# Mutating an antibody Fv against a thioredoxin family protein

The target is a thioredoxin family protein from Chromobacterium (residues unprefixed): MKNKIDGVGVEVVKFSTSWCGPCKSYAPVFQKAAEALLGDYSFAEVLPEDVDFRSYGVANVPTTIVFVDGFEQGRKQGAMMTTEQIKQFVEASL

The starting Fv (heavy chain H:, light chain L:, each numbered sequentially): VH: QVQLVQSGAEVKKPGASVKVSCKASGYTFTDYYIVWVRQAPGQGLEWMGDLYPGDGTAFYSENFKGRVTMTRDTSTSTVYMELSSLRSEDTAVYYCARRENLYSEIDHWGQGTLVTVSS VL: DIQMTQSPSSLSASVGDRVTITCQASQDIKKYLSWYQQKPGKAPKLLIYYANYLADGVPSRFSGSGSGQDYTLTISSLQPEDFATYYCLQFKDKPFTFGQGTKLEIK

Modelled complex:
């Protein structure tokens, strides 16, 4: 799973920290979604050291943002509890 | 209003154990790590470890070498720190505190619990 | 473990003075650092987080700076209520570690 936002294609990006409680439960669900949708979308996880969270308007973690060619299409604050929820969120953003 | 209210001062003999409670209110208890920090008289702050109340998972500083146990009770929104095999060097004020999720700042502290270990 | 070396360990200053306190980490902590103020008999109070973000309710005379291994807390014009002990804390890796503290006293 990459740790940057490329600005190309459909990118599903999780903004998180390693010391965030809700991020802990979200991580395996997000990883499973990334594996299930391999080849459909690019999946990434970014930490405060990877990108400037403030420049993306991220004030809460976890936050998931869908980008198309670097443009935000949708965002969801908080952990999603199933891979189906992530899939539906991504599709609704496109 | 976020509040962390700790149990009262304790006097213990060497070799005993102490269990300090920390009751949280004013926020979603299971969403934020609770950290324990102690301060011996006239000394600096020492990070002891933390606990995630969401699943009860804890991380402990090696300085306590398995003498510390941190637990929680989600029904009462309370965290406990138990320190065993007490020595006079364990005389300190023990703080619980809440850690924010994004930048890990310790934004709210309990009032502290003095534990005195004397023979 | 990441060691935090805070300096000076104490200093005396007058009201109105500009004061700087430094923390040096044993490795790059990527701005994962916060600053706390503690007065006798009280719990610590957050001043600065993520190296340079000012906590709510903290006067603007407090500022933080730094990156990599070297971080600084500055008080631009010291006030009577600023006489306290100051600590840095790294949260890059567990175990999280405090600096040894800097006691700021009235001259």
């Amino acid at each position: 799973m990459k740790n940057k936002i490329d600005g190309v294609g459909v990118e599903v990006v999780k903004f998180s920290t390693s010391w965030c409680g809700p991020c802990k439960s979200y991580a395996p669900v997000f990883q499973k979604a990334a594996e299930a949708l391999l080849g459909d979308y690019s999946f990434a996880e970014v930490l405060p050291e990877d990108v400037d969270f403030r420049s993306y308007g991220v004030a809460n973690v976890p936050t998931t943002i869908v980008f198309v060619d670097g443009f935000e299409q949708g965002r969801k604050q908080g952990a999603m509890m199933t891979t189906e929820q992530i899939k539906q969120f991504v599709e609704a953003s496109l | 209003q976020v509040q962390l209210v700790q149990s009262g001062a304790e006097v213990k003999k060497p070799g005993a154990s102490v269990k300090v409670s920390c009751k949280a209110s004013g926020y979603t208890f299971t969403d934020y790590y609770i950290v324990w920090v102690r301060q011996a008289p006239g000394q600096g702050l020492e990070w002891m470890g933390d606990l995630y109340p969401g699943d009860g998972t804890a991380f402990y500083s090696e300085n306590f070498k398995g003498r510390v146990t941190m637990t929680r009770d989600t029904s009462t929104s309370t965290v406990y720190m138990e320190l065993s095999s007490l020595r006079s060097e364990d005389t300190a004020v023990y703080y619980c505190a809440r850690r924010e999720n994004l930048y890990s700042e310790i934004d709210h502290w309990g009032q502290g619990t003095l534990v005195t270990v004397s023979s | 473990d990441i060691q935090m070396t805070q300096s000076p360990s104490s200093l005396s200053a007058s009201v109105g003075d500009r004061v700087t306190i430094t923390c040096q980490a044993s490795q790059d902590i990527k701005k994962y650092l916060s600053w706390y103020q503690q007065k006798p008999g009280k719990a610590p109070k957050l001043l600065i987080y993520y190296a340079n973000y000012l906590a709510d309710g903290v006067p603007s005379r407090f500022s933080g700076s730094g990156s990599g291994q070297d971080y600084t807390l500055t008080i631009s014009s010291l006030q009577p209520e600023d006489f306290a002990t100051y600590y840095c804390l790294q949260f890059k890796d567990k175990p999280f570690t405090f600096g040894q503290g800097t006691k700021l006293e009235i001259k």

All structures and binding effects described here are computed predictions rather than measurements.

## Design 1

Q: In CDR-H3, H:Arg99 hydrogen-bonds to the target's Trp19 backbone, and in CDR-L1, L:Lys30 rests against Glu49. What do H:Arg99Lys and L:Lys30Phe do?

A: They are predicted to impair binding greatly, so the starting Fv remains the baseline. No reliable bound structure emerges. Lysine may fail to reproduce arginine's contact, or a phenyl ring may be a poor neighbour for acidic Glu49.

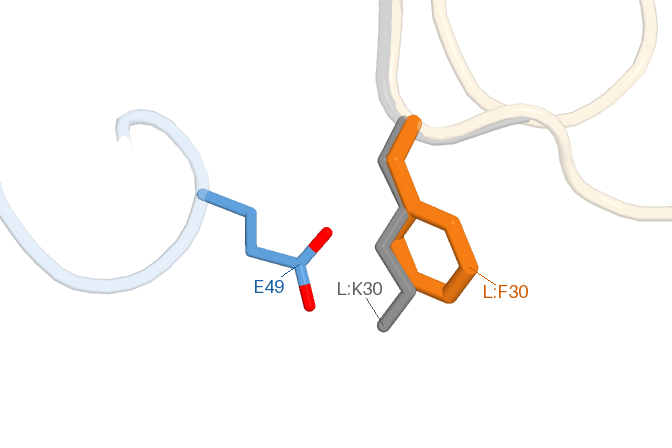
L:Lys30Phe is overlaid on the baseline pose, with the old side chain gray, the new one orange and target Glu49 blue. In every panel, a dashed line is a polar contact in that particular model; the text goes by what most predictions agree on, which may be fewer bonds.

## Design 2

Q: H:Thr57 in CDR-H2 hydrogen-bonds to Lys24, while H:Tyr103 in CDR-H3 lies against Pro48. How do H:Thr57Phe and H:Tyr103Phe fare?

A: The baseline stays, because the pair is predicted to impair binding severely. The complex is too uncertain to show new contacts. Both mutations remove a hydroxyl and H:Phe57 adds bulk, so lost hydrogen bonding or crowding could be responsible.

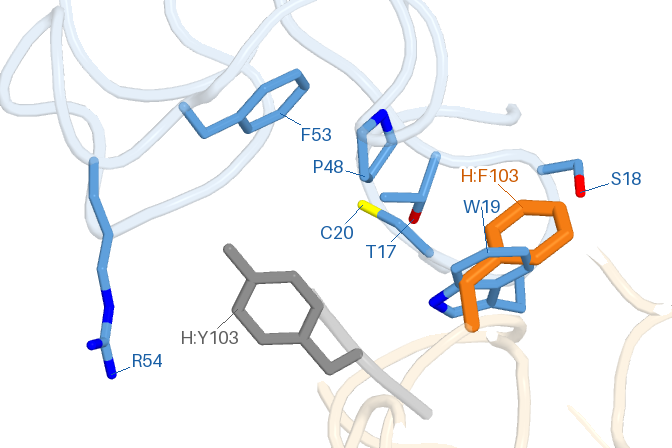
H:Tyr103Phe is overlaid on the baseline pose near target Trp19, Pro48, Phe53 and Arg54.

## Design 3

Q: H:Tyr52 in CDR-H2 hydrogen-bonds to the Gly21 backbone and lies against Gly21 and Lys24, and H:Tyr103 contacts Pro48. What follows from H:Tyr52Arg with H:Tyr103Thr?

A: Replacing both rings is predicted to impair binding sharply, and neither mutation is kept. The Fv cannot be placed with confidence. Arginine may be repelled by Lys24, and threonine may be too short to cover Pro48.

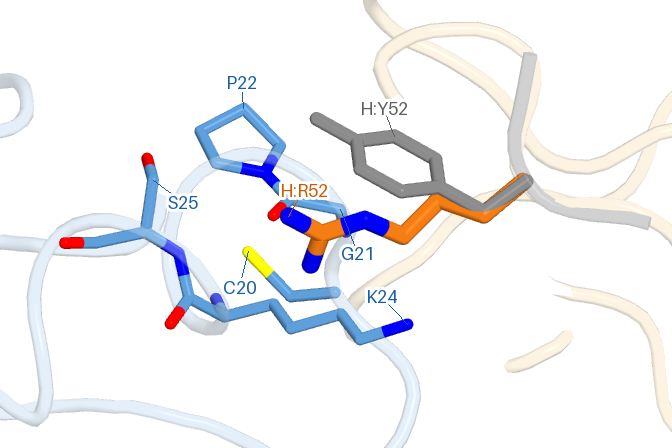
H:Tyr52Arg is overlaid on the baseline pose beside target Gly21, Pro22 and Lys24.

## Design 4

Q: H:Asp55 in CDR-H2 forms a salt bridge with Lys24, and L:Phe91 in CDR-L3 sits against Trp19. What happens with H:Asp55Glu and L:Phe91Ile?

A: This design is predicted to impair binding and is set aside. H:Glu55 hydrogen-bonds to Ser25 in place of the salt bridge, and L:Ile91 only grazes Trp19. H:Tyr33 gains contact with Cys20 and H:Tyr52 with Pro22, but hydrogen bonds disappear from H:Thr57 to Lys24 and from the H:Asn101 and H:Leu102 backbones to Trp19. The longer acid may fit poorly beside Lys24, though this design alone cannot separate the mutations.

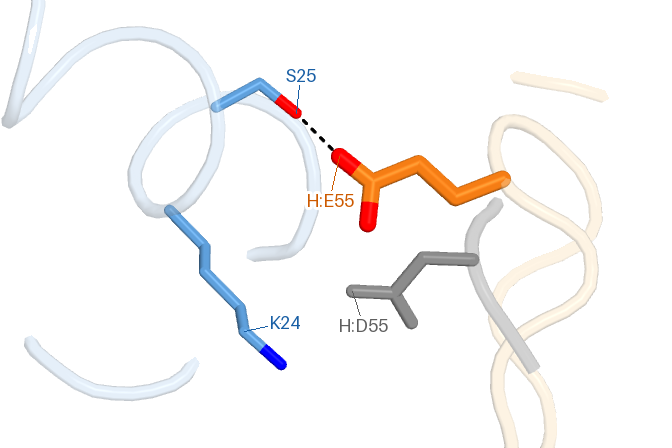
H:Asp55Glu is shown with target Lys24 and Ser25.

## Design 5

Q: H:Asp55 pairs with Lys24, and L:Tyr53 in CDR-L2 leans on Arg54. How do H:Asp55Ser and L:Tyr53Arg affect binding?

A: Together they are predicted to impair it greatly, leaving the baseline unchanged. There is no dependable pose, but charge offers a plausible explanation: serine cannot form a salt bridge, and the new arginine may repel Arg54.

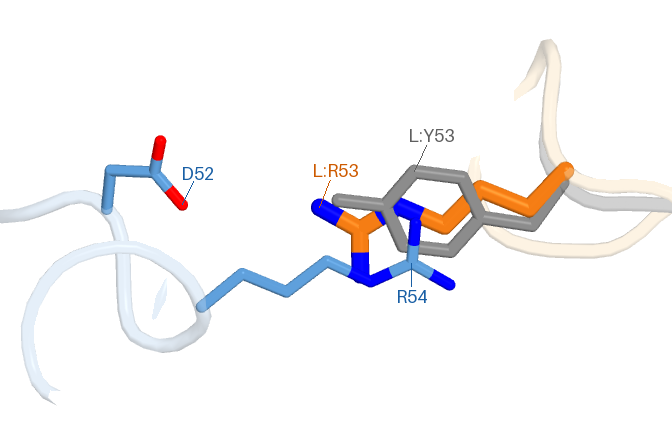
L:Tyr53Arg is overlaid on the baseline pose near target Asp52 and Arg54.

## Design 6

Q: The ring of L:Phe91 rests on Trp19. What does L:Phe91Ile do alone?

A: It is predicted to improve binding and joins the baseline. L:Ile91 makes no persistent target contact, so the contacts do not explain the gain. Close packing from this position seems dispensable, and H:Asp55Glu becomes the likely cause of the setback in design 4.

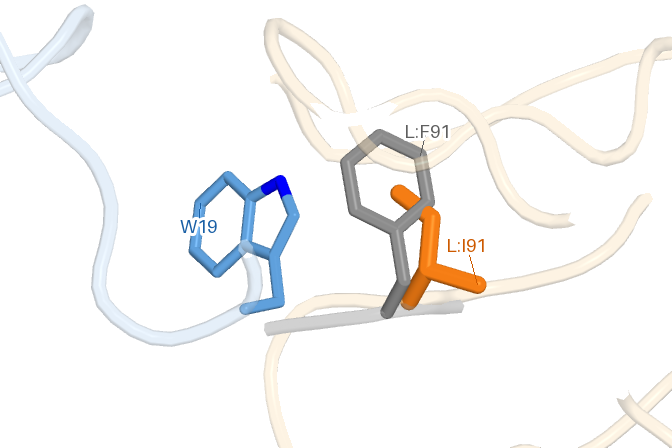
L:Phe91Ile is shown with target Trp19.

## Design 7

Q: In this baseline H:Arg99 lies against Trp19, while L:Asn52 in CDR-L2 has no lasting target contact. What is the effect of H:Arg99Ile with L:Asn52Asp?

A: The combination is predicted to improve binding, and both mutations carry forward. H:Ile99 just brushes Trp19, and L:Asp52 still has no regular partner. Elsewhere, H:Tyr33 meets Cys20, L:Lys94 meets Trp19 and H:Asn101 hydrogen-bonds to the Gly21 backbone. Trp19 loses its contact with L:Tyr32 and its bond to the H:Asn101 backbone. A compact hydrophobic residue may let the loops settle differently around Trp19, but neither mutation is tested alone.

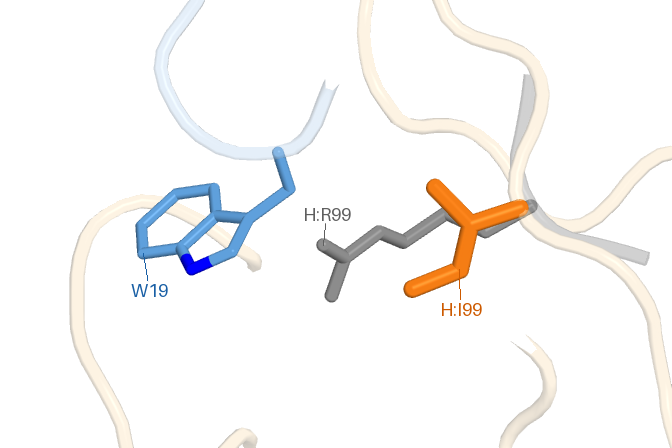
H:Arg99Ile is shown with target Trp19.

## Design 8

Q: H:Tyr33 in CDR-H1 covers Trp19 and Cys20, and L:Tyr32 in CDR-L1 both touches and hydrogen-bonds to Glu49. What comes of H:Tyr33Asn and L:Tyr32Asn?

A: These mutations are predicted to impair binding severely and are dropped. H:Asn33 hydrogen-bonds to the Gly21 backbone, while L:Asn32 lets go of Glu49. H:Tyr52 loses its Gly21 bond and Lys24 contact, and H:Asp31 leaves Pro22. H:Tyr52 and H:Asn101 now touch Pro22, and the latter bonds to the Val61 backbone. These gains apparently cannot replace the broad surfaces of the tyrosines.

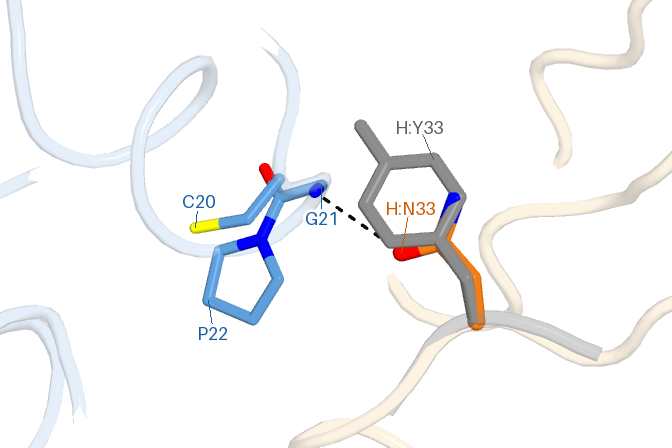
H:Tyr33Asn is shown near target Cys20, Gly21 and Pro22, with the baseline Fv overlaid on the new pose.

## Design 9

Q: H:Asp31 in CDR-H1 contacts Pro22, and L:Ile91 now skims Trp19. Where do H:Asp31Asn and L:Ile91Tyr lead?

A: They lead to a new baseline, since the pair is predicted to improve binding. H:Asn31 stays against Pro22, and L:Tyr91 also only skims Trp19. The new contacts lie in CDR-H3: H:Ile99 settles against Trp19, and H:Ser104 hydrogen-bonds to Thr17 and the Trp19 backbone. The benefit may be indirect, through better seating of that loop, and cannot be assigned to either mutation.

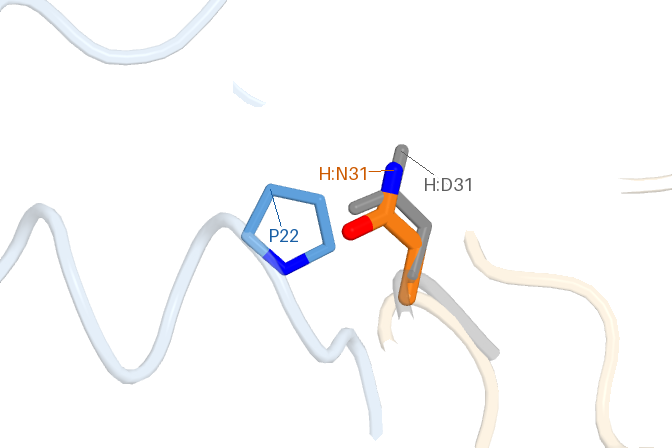
H:Asp31Asn is shown with target Pro22.

## Design 10

Q: H:Asp55 still makes its salt bridge with Lys24. What does H:Asp55Asn change?

A: Swapping the acid for an amide is predicted to impair binding, so aspartate stays. H:Asn55 hardly reaches Lys24, and H:Tyr52 loses its contact with that lysine. Aspartate and asparagine are similar in size, which suggests that the negative charge matters.

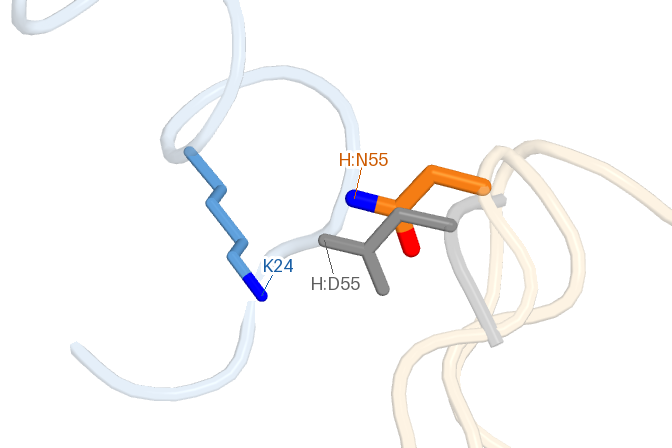
H:Asp55Asn is shown with target Lys24.

## Design 11

Q: H:Asn31 rests on Pro22 and H:Tyr103 on Pro48. How does a design with H:Asn31Ser and H:Tyr103Leu compare?

A: It is predicted to impair binding, and the baseline holds. Both new residues keep their proline contacts, but H:Leu102 loses Phe53 and Val61. Arg54 gains a salt bridge with L:Asp52 and a hydrogen bond with L:Tyr53, while coming close to the like-charged L:Lys31. The H:Tyr103 ring may help position its neighbour H:Leu102, although H:Ser31 could also contribute to the loss.

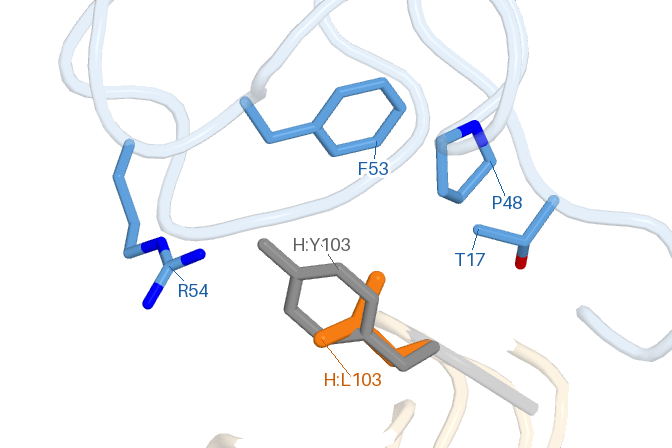
H:Tyr103Leu is shown with target Thr17, Pro48, Phe53 and Arg54.

## Design 12

Q: H:Tyr52 touches Gly21 and Lys24 and bonds to the Gly21 backbone, while L:Phe96 in CDR-L3 lies against Trp19. What results from H:Tyr52Lys and L:Phe96Ser?

A: Neither is kept, as together they are predicted to impair binding greatly. No trustworthy complex is obtained. Like arginine in design 3, lysine would put positive charge near Lys24, and serine probably leaves part of Trp19 uncovered.

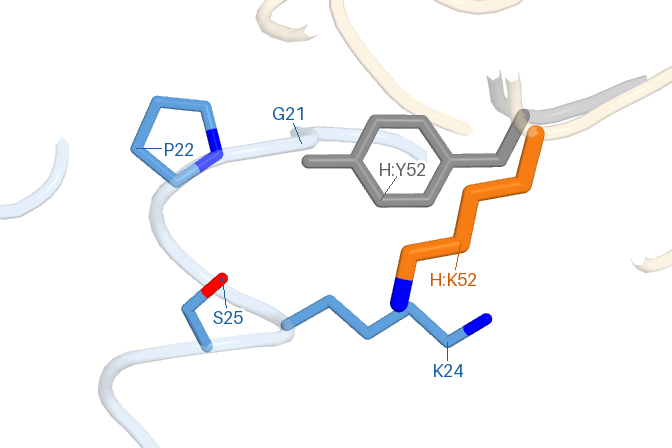
H:Tyr52Lys is overlaid on the baseline pose near target Gly21, Pro22, Lys24 and Ser25.

## Design 13

Q: H:Asn31 touches Pro22, and H:Leu102 in CDR-H3 nestles among Phe53, Ala59, Asn60 and Val61. What do H:Asn31Asp and H:Leu102Pro do?

A: The pair is predicted to impair binding sharply and is discarded. The bound arrangement is uncertain. Earlier baselines accommodate H:Asp31, so suspicion falls on proline, which restricts the backbone and lacks leucine's reach into this largely hydrophobic patch.

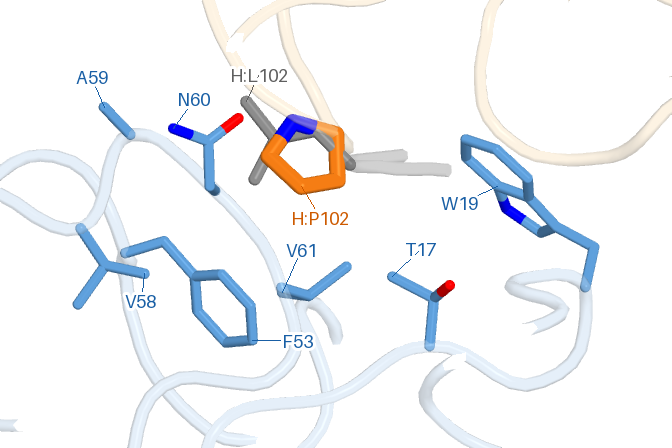
H:Leu102Pro is shown with target residues including Phe53, Ala59, Asn60 and Val61.

## Design 14

Q: H:Tyr33 lies against Trp19 and Cys20, while H:Ser104 touches Trp19 and hydrogen-bonds to its backbone and to Thr17. How do H:Tyr33Ser and H:Ser104Ile fare?

A: They are predicted to impair binding severely, so the baseline stands. H:Ser33 has no stable target contact, and H:Ile104 only grazes Trp19. H:Asn31 leaves Pro22, H:Tyr52 trades its Gly21 bond and Lys24 contact for Pro22, and L:Lys94 approaches the like-charged Lys24. Losing both the ring and the H:Ser104 hydroxyl probably unseats the Fv.

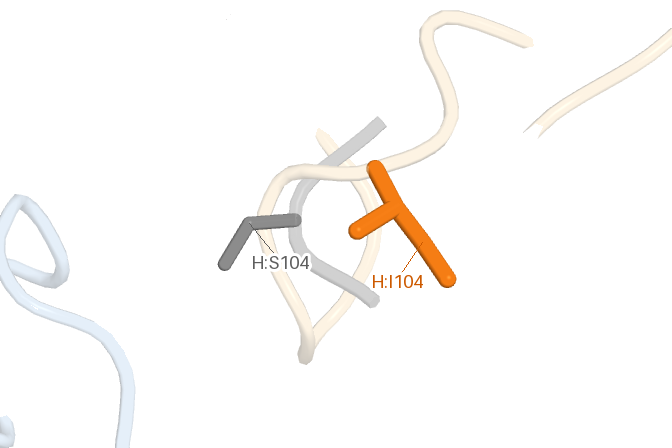
H:Ser104Ile is shown with the baseline Fv overlaid on the new pose and no target residue near enough to draw.

## Design 15

Q: H:Tyr33 contacts Trp19 and Cys20, and H:Ser104 bonds to Thr17 and Trp19. What if the mutations are H:Tyr33Asp and H:Ser104Phe?

A: This combination is also predicted to impair binding greatly and is not adopted. No pose is reliable enough to inspect. Aspartate would put charge against a nonpolar surface, while phenylalanine cannot make serine's side-chain hydrogen bonds and may crowd the site.

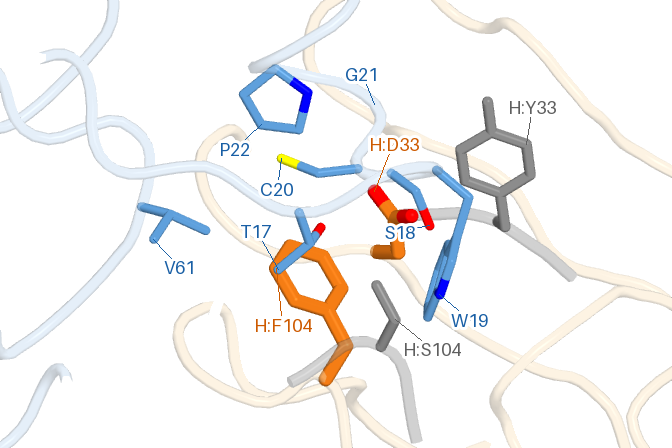
H:Ser104Phe and H:Tyr33Asp are shown with target Thr17 through Pro22 and Val61.

## Design 16

Q: H:Asp55 forms a salt bridge with Lys24, which H:Thr57 now only brushes. What is the effect of H:Asp55Glu with H:Thr57Val?

A: The design is predicted to impair binding, and the baseline is retained. H:Glu55 keeps the salt bridge and lies against Lys24, but H:Val57 has no consistent target contact and H:Leu102 loses Phe53. Taken with design 4, this suggests that the acid's length matters as well as its charge, though valine may share responsibility.

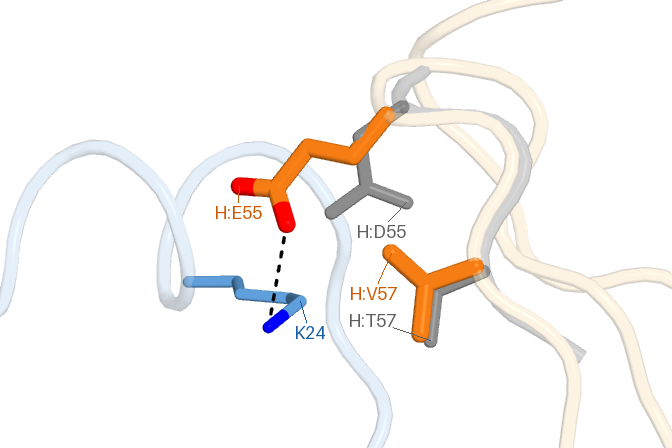
H:Asp55Glu and H:Thr57Val are shown with target Lys24.

## What this target wants from a binder

The best overall is design 9, which carries H:Asp31Asn, H:Arg99Ile, L:Asn52Asp and L:Phe91Tyr. It is predicted to improve binding greatly over the start, with a confidently modelled interface.

Its sequence: VH: QVQLVQSGAEVKKPGASVKVSCKASGYTFTNYYIVWVRQAPGQGLEWMGDLYPGDGTAFYSENFKGRVTMTRDTSTSTVYMELSSLRSEDTAVYYCARIENLYSEIDHWGQGTLVTVSS VL: DIQMTQSPSSLSASVGDRVTITCQASQDIKKYLSWYQQKPGKAPKLLIYYADYLADGVPSRFSGSGSGQDYTLTISSLQPEDFATYYCLQYKDKPFTFGQGTKLEIK

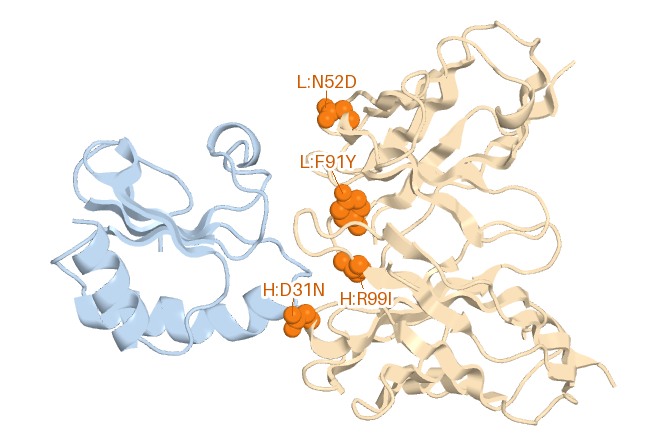
The whole final complex is shown with the target pale blue, the Fv pale orange and side chains that differ from the start as orange spheres.

The predictions favor surrounding Trp19 with aromatic and aliphatic surfaces from H:Tyr33, H:Ile99, L:Phe96 and L:Lys94, while close contact from L:91 appears unnecessary. Small polar residues supply hydrogen bonds nearby: H:Ser104 to Thr17 and Trp19, and H:Asn101 to Thr17 and Gly21. H:Asn31 rests on Pro22.

At Lys24, they favor the short acid H:Asp55 alongside the ring of H:Tyr52. Hydrophobic H:Leu102 suits the patch around Phe53 and Val61. Tyrosines cover most of the rest, with H:Tyr103 and L:Tyr50 on Pro48, L:Tyr53 on Arg54, and L:Tyr32 joining L:Lys30 at Glu49.

The predictions disfavor neutralizing or lengthening H:Asp55, adding positive charge near Lys24 or Arg54, replacing the contacting tyrosines with smaller residues, and putting proline at H:102 or bulk at H:104. Most of these lessons come from paired mutations, so the position-specific evidence is firmest at H:55 and L:91.